Engineer: The target is a bacterial lipid/polyisoprenoid-binding YceI-like domain-containing protein: MNVRLLLAALCCAGASPLAAAADWRMDAAASKLEFVASFERAPAPGVFREFQAQVRLDPADLAASRIEVDIAVTSADMGHADVNRAIRGPEWFDFARFPQAAFRSAELRPVPMTAADGGASRYLARGTLDLKGVQQAVEVPFTWRETADAATMEGELTLQRGSFGIGLGEWAATRVIGPEVRVKFKLRLNKAS

The starting minibinder is: SNMSAAEQLADIRDEYDNDPDYTVDDALDAIEDLKDEKGLSDDTYEALVYFLKRLVDRQRKRR

Folding the sequences together gives this model.
């Protein structure tokens, strides 16, 4: 058998497994999870400074794919000490009782790419967000772009703060603190296995 | 009246926006009165003051 034929076969076999299923772990230093609420119709932005994501993505078997995100809600930072102290309270995030939030995907579906996606794959993740002790079904659209051993996952979704009991009592009316919170993410992930 | 804090804040904003004689200091005084009336925590009060001042700064940048 020809040495060149052996090398060609090995190269082809090596390329195929790298394009299939992989486990990915987030690089926290290169990743961001941001949110934008509104106050008097002006943007009130914040970030979660501590969160992690694990992704198993098998493009040939999305039923075996999953996304798991864990968020330290106590790491929320809205850019000002007085605001950061206020959001700890029971009417807002209630850090004492609910220091963590979690997303767990139940289903991933492919979404058709457009020219604007620049060759990124598109998916829709349906799953459960556990925030402030409330579980809600959410849909998370995202793009997925791979290099050899790294990936970028980007997307955004809109949440209703009232569905999670965020802004209770005197703040339930939405004239000052808007009802919608836009969540934006850009995650850098590395292959874990 | 039994208006919520959010409803009273909206009225303070409307007064500030619509009455040229209504100052930032008038709005801050009204927020302090709201704190006392509703028993808002010190942390909530300070956050409201911050957001009001930020809104004033944004309006000045647009002019």
């Amino acid at each position: 058998m020809n040495v060149r034929l052996l090398l060609a076969a090995l190269c082809c076999a090596g390329a195929s497994p790298l394009a299939a299923a992989a486990d990915w772990r987030m690089d926290a230093a290169a990743s961001k999870l941001e949110f934008v609420a509104s106050f008097e119709r002006a943007p009130a932005p914040g970030v979660f400074r501590e969160f992690q994501a694990q992704v198993r993505l098998d493009p040939a078997d999305l039923a075996a794919s999953r996304i798991e995100v864990d968020i330290a809600v106590t790491s929320a930072d809205m850019g000002h000490a007085d605001v950061n102290r206020a959001i700890r309270g029971p009417e807002w995030f209630d850090f004492a009782r609910f220091p963590q939030a979690a997303f767990r995907s139940a289903e991933l579906r492919p979404v058709p790419m457009t020219a604007a996606d620049g060759g990124a794959s598109r998916y829709l993740a349906r799953g459960t967000l556990d925030l402030k002790g409330v579980q809600q079904a959410v849909e998370v659209p995202f793009t997925w772009r791979e290099t050899a051993d790294a990936a970028t996952m980007e997307g955004e979704l809109t949440l209703q703060r009232g569905s999670f009991g965020i802004g209770l009592g005197e703040w339930a009316a939405t004239r000052v603190i808007g009802p919608e919170v836009r969540v934006k993410f850009k995650l850098r992930l590395n292959k874990a296995s | 009246s039994n208006m919520s804090a959010a409803e009273q804040l909206a009225d303070i904003r409307d007064e500030y926006d619509n009455d040229p004689d209504y100052t930032v200091d008038d709005a801050l005084d009204a927020i302090e009165d709201l704190k006392d009336e509703k028993g808002l925590s010190d942390d909530t009060y300070e956050a409201l003051v911050y957001f009001l001042k930020r809104l004033v700064d944004r309006q000045r940048k647009r002019r």

Analyst: All structures and binding changes here come from a model's predictions for each mutant, not from measurements.

Engineer: Ala47, in binder helix 3, rests against the target's Val83. Would A47R count as an affinity-maturing swap?

Analyst: No, it is predicted to erode affinity, so the starting design remains the current lead. The mutant has no reliable pose, but a long, charged side chain probably suits this greasy spot poorly.

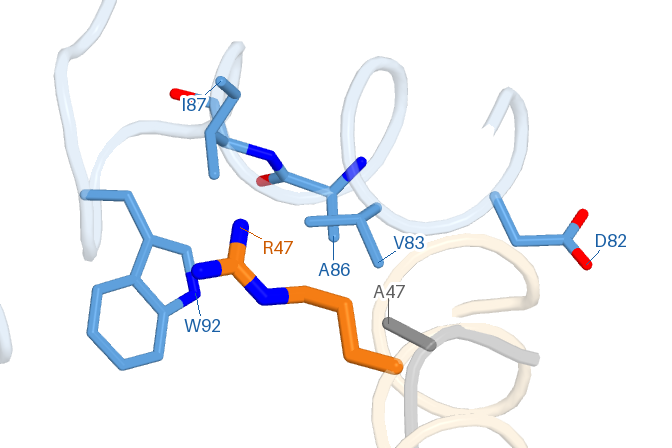
A47R laid onto the earlier pose, with the old side chain gray, the new one orange, and target residues including Val83, Ala86 and Trp92 blue. Throughout, dashed lines are the polar contacts of just the one model drawn; the discussion ignores those that don't recur across predictions.

Engineer: Asp43, also in helix 3, touches the target's Ala86 and forms a salt bridge with its Arg85. How would you describe the impact of D43R?

Analyst: Negative, by the prediction. The new contacts are uncertain, though reversing the charge plausibly turns attraction to Arg85 into repulsion.

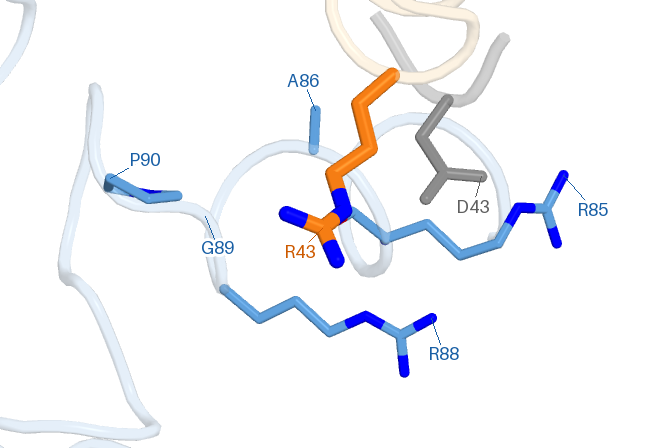
D43R near the target's Arg85, Ala86 and Arg88.

Engineer: Further along that helix, Arg54 hydrogen-bonds to the backbone of the target's Pro43. Does the R54I mutant bind more tightly than the current lead?

Analyst: No, predicted binding is weaker, and no clear pose emerges. Isoleucine's side chain cannot donate that hydrogen bond, which may be the cost.

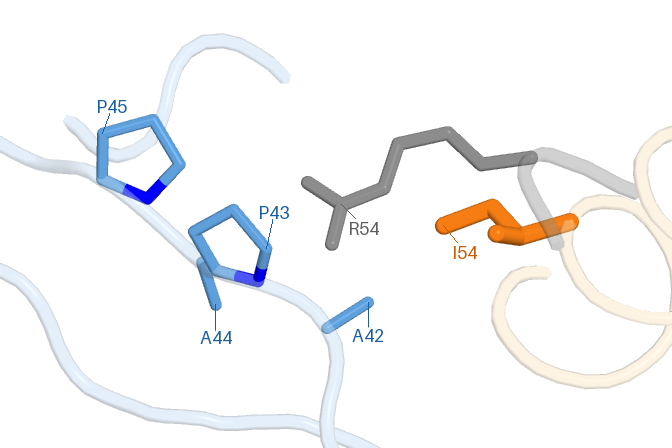
R54I beside the target's Ala42, Pro43 and Ala44.

Engineer: Glu7, in binder helix 1, only grazes the target's Arg175. Suppose E7L goes in. What happens to binding?

Analyst: It is expected to weaken, and the binder's placement becomes uncertain. Losing a negative charge near Arg175 might matter, but so faint a contact explains little.

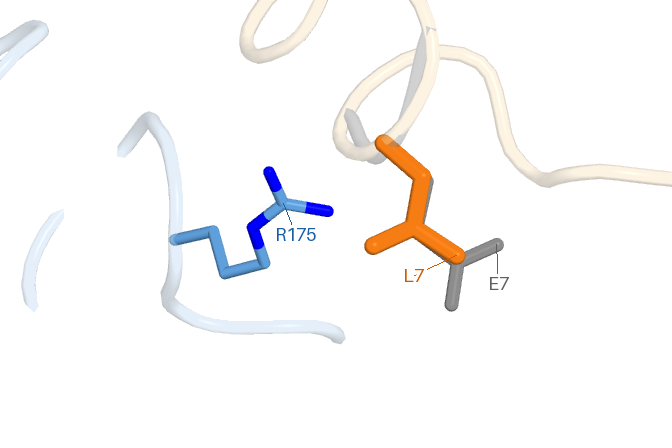
E7L laid onto the earlier pose, with the target's Arg175.

Engineer: I'm thinking about F51V in helix 3, where Phe51 nestles against the target's Phe39, Ala44 and Val83. Worth it?

Analyst: Probably not, since binding is predicted to fall. There is no dependable structure to inspect. Valine may be too short to reach this patch, and its beta-branched shape is less suited to a helix.

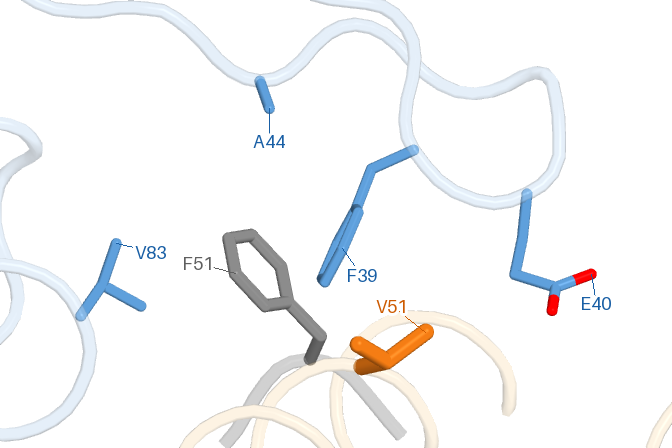
F51V with the target's Phe39, Ala44 and Val83.

Engineer: Asp11, in helix 1, forms a salt bridge with the target's Arg175. In short, what is the expected effect of D11P?

Analyst: It is expected to diminish binding. The contacts are unresolved, but proline removes the charge and lacks a backbone amide hydrogen, so it could disrupt both bridge and helix.

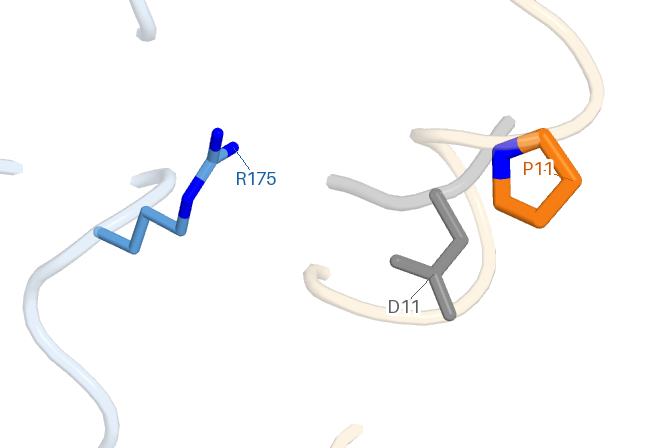
D11P beside the target's Arg175.

Engineer: Back to the binder's Phe51, against the target's Phe39, Ala44 and Val83. Would F51L mature affinity?

Analyst: No, modelled affinity stays about flat, so Phe51 stays. Leucine keeps Phe39 and Val83 but loses Ala44, while the binder's Leu55 parts from Phe39. Unlike valine, leucine seems long enough to stand in for the ring.

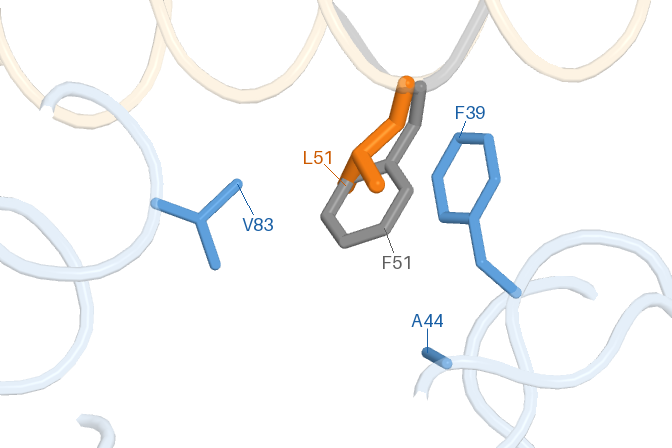
F51L with the target's Phe39, Ala44 and Val83.

Engineer: Ala10, in helix 1, leans on the target's Arg175. What impact does A10E have?

Analyst: Negligible, as computed, so it is not kept. Glu10 forms a salt bridge with Arg175 and touches the target's Val176. The binder's Ala5 adds a backbone hydrogen bond to the target's Glu170, and Ala6 reaches the target's Ala173. However, the binder's Asp11 loses its bridge to Arg175, so one charge pair may simply replace another.

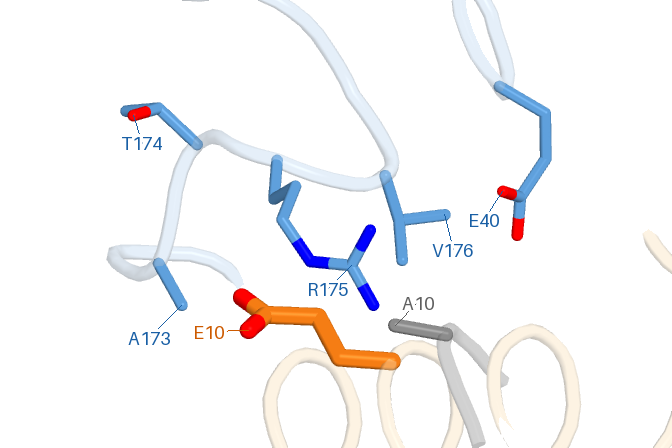
A10E near the target's Ala173, Arg175 and Val176.

Engineer: Take the binder's Glu7 again, just brushing the target's Arg175. Does E7Y bind more tightly than the current lead?

Analyst: No, it is predicted to bind more weakly, with no trustworthy pose. Both leucine and tyrosine fall short, which hints that the acid is useful, though the contacts do not establish why.

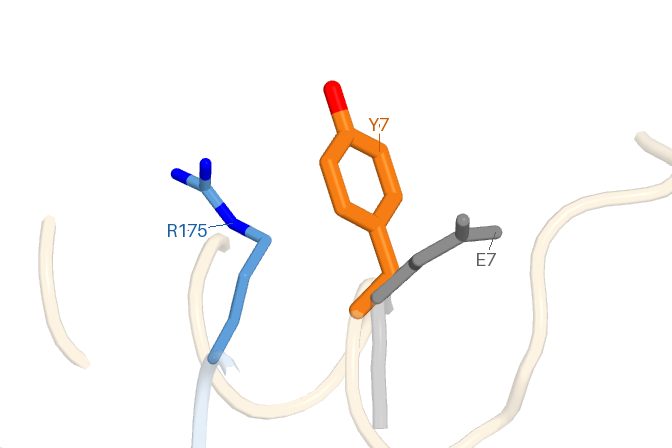
E7Y beside the target's Arg175.

Engineer: Arg58, late in helix 3, lies against the target's Ala42. If R58M is introduced, what happens?

Analyst: Little change is predicted, and Arg58 stays. Methionine still touches Ala42, although the binder's Arg13 loses its hydrogen bond to the backbone of the target's Glu40. The Ala42 contact apparently needs no charge.

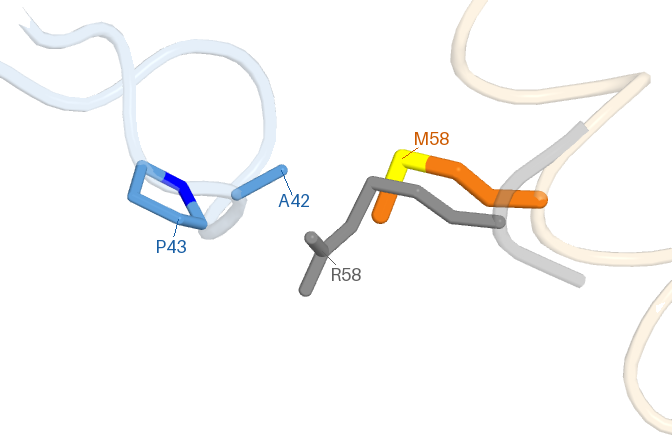
R58M with the target's Ala42 and Pro43.

Engineer: What about R54V, replacing the binder arginine that hydrogen-bonds to the target's Pro43 backbone? Worth making?

Analyst: Probably not, as computed binding drops. The pose is again unsettled, but valine and isoleucine both lack a side-chain donor and are both beta-branched. Either feature could be responsible.

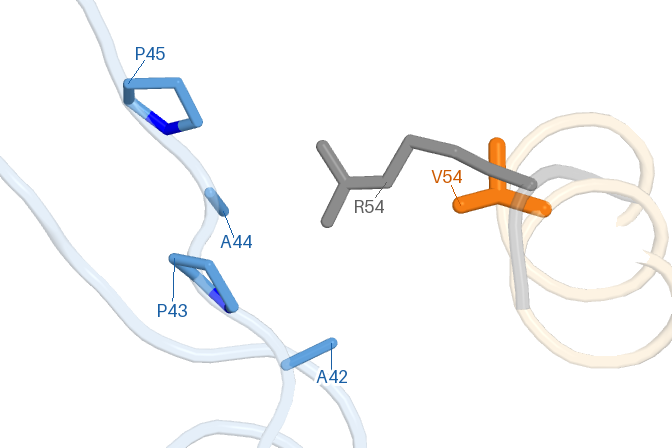
R54V beside the target's Ala42, Pro43 and Ala44.

Engineer: The binder's Ala47 still touches only the target's Val83. Briefly, what should I expect from A47L?

Analyst: It is expected to enhance binding greatly, and this mutant becomes the current lead. Leu47 keeps Val83 and reaches the target's Ala86, Trp92 and Trp171. It likely fills a hydrophobic pocket that alanine leaves mostly empty and where arginine's charge is unwelcome.

Elsewhere, the binder's Glu46 gains a salt bridge to the target's Arg85, Tyr50 hydrogen-bonds to the target's His80, and Leu40 meets the target's Glu170. The binder's Ala5 and Leu9 lose Trp171, and Leu9 also leaves the target's Val176.

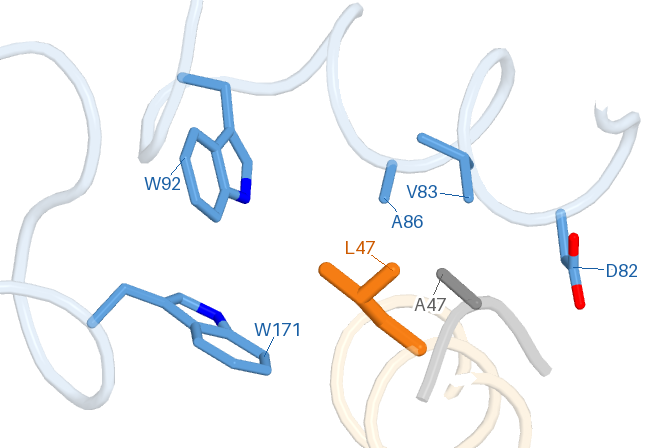
A47L among the target's Val83, Ala86, Trp92 and Trp171.

Engineer: With Leu47 in place, the binder's Phe51 contacts the target's Phe39, Trp171 and Ile177. Would F51L be affinity-maturing here?

Analyst: Yes, it is predicted to mature affinity, and it joins A47L in the current lead. Leu51 keeps Phe39 and Trp171 but gives up Ile177, so contacts alone do not explain the gain. Since the same swap is neutral alongside Ala47, a smaller side chain may fit better once Leu47 occupies space one helical turn away.

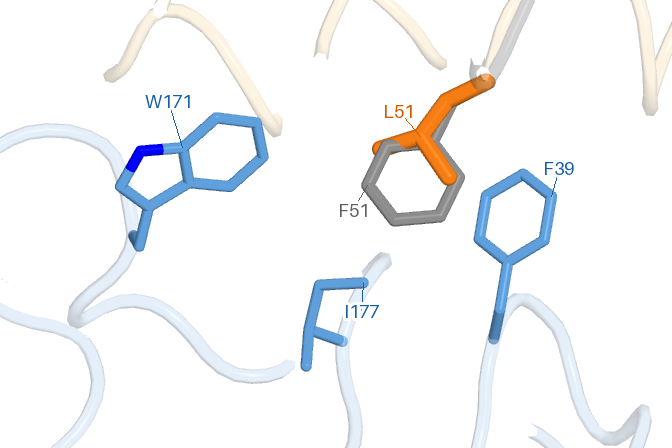
F51L with the target's Phe39, Trp171 and Ile177.

Engineer: The binder's Ala5, in helix 1, and Leu40, in the loop before helix 3, both touch the target's Glu170, and Ala5's backbone hydrogen-bonds to it. How would you describe the impact of A5L plus L40Q?

Analyst: Strongly negative in the prediction, so neither is kept. No convincing pose remains. Leucine might crowd the backbone hydrogen bond, or glutamine might loosen the loop's packing, but their effects cannot be separated.

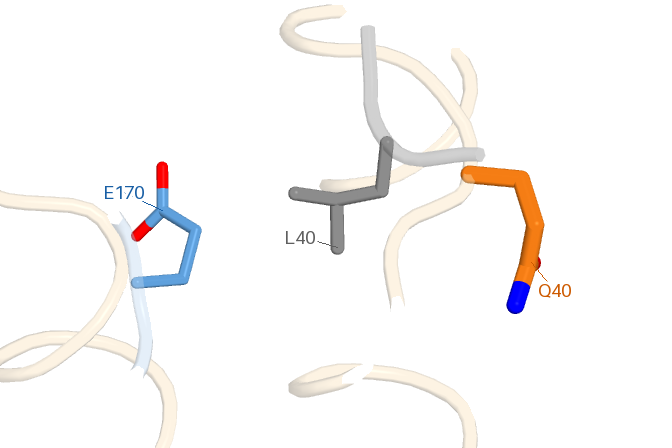
L40Q laid onto the earlier pose, with the target's Glu170.

Engineer: The binder's Ala10 touches the target's Arg175. Glu46, in helix 3, bridges to the target's Arg85 but sits near its like-charged Asp82. Does a mutant with A10V and E46D bind more tightly than the current lead?

Analyst: Yes, tighter binding is predicted, and both swaps are kept. Val10 trades Arg175 for the target's Glu40 and Val176. Asp46 keeps the Arg85 bridge and now touches Asp82, so the like charges remain close. The binder's Leu9 gains the target's Phe39, while Asp11 loses its Arg175 bridge. Snugger packing along helix 1 could explain the gain, but neither swap can be credited alone.

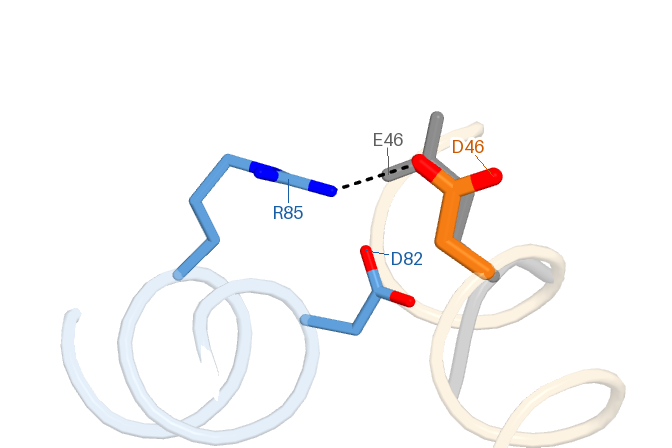
E46D with the target's Asp82 and Arg85.

Engineer: Which design is best overall?

Analyst: The one carrying A10V, E46D, A47L and F51L, which has a confidently modelled interface and far better predicted binding than the start: SNMSAAEQLVDIRDEYDNDPDYTVDDALDAIEDLKDEKGLSDDTYDLLVYLLKRLVDRQRKRR

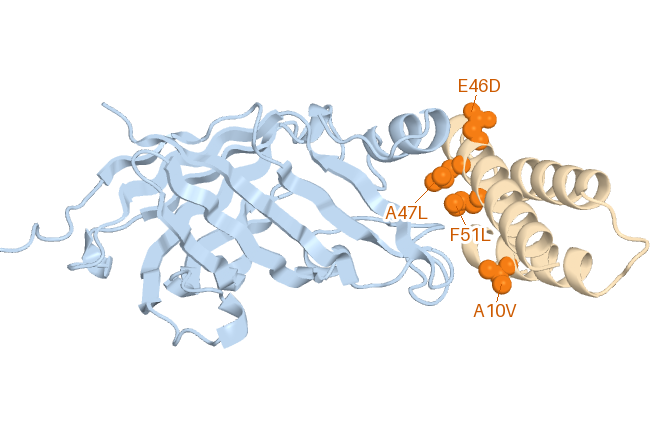
The whole final complex, with the target pale blue, the binder pale orange and the side chains that differ from the start as orange spheres.

Engineer: So what does this target want from a binder?

Analyst: The predictions favor well-fitted hydrophobic side chains on helix 3, facing the target's Phe39, Val83, Trp92 and Trp171. Leucine at binder position 47 brings the largest gain, and with it present, leucine beats phenylalanine at 51. Valine at 10 and aspartate at 46 are favored as a pair.

Around that core, they favor keeping the binder's Arg54, which hydrogen-bonds to the target's backbone, along with the acids at 7 and 43 and the Ala5 and Leu40 pair beside the target's Glu170. They argue against arginine at 43 or 47, leucine or tyrosine at 7, proline at 11, valine at 51, and valine or isoleucine at 54.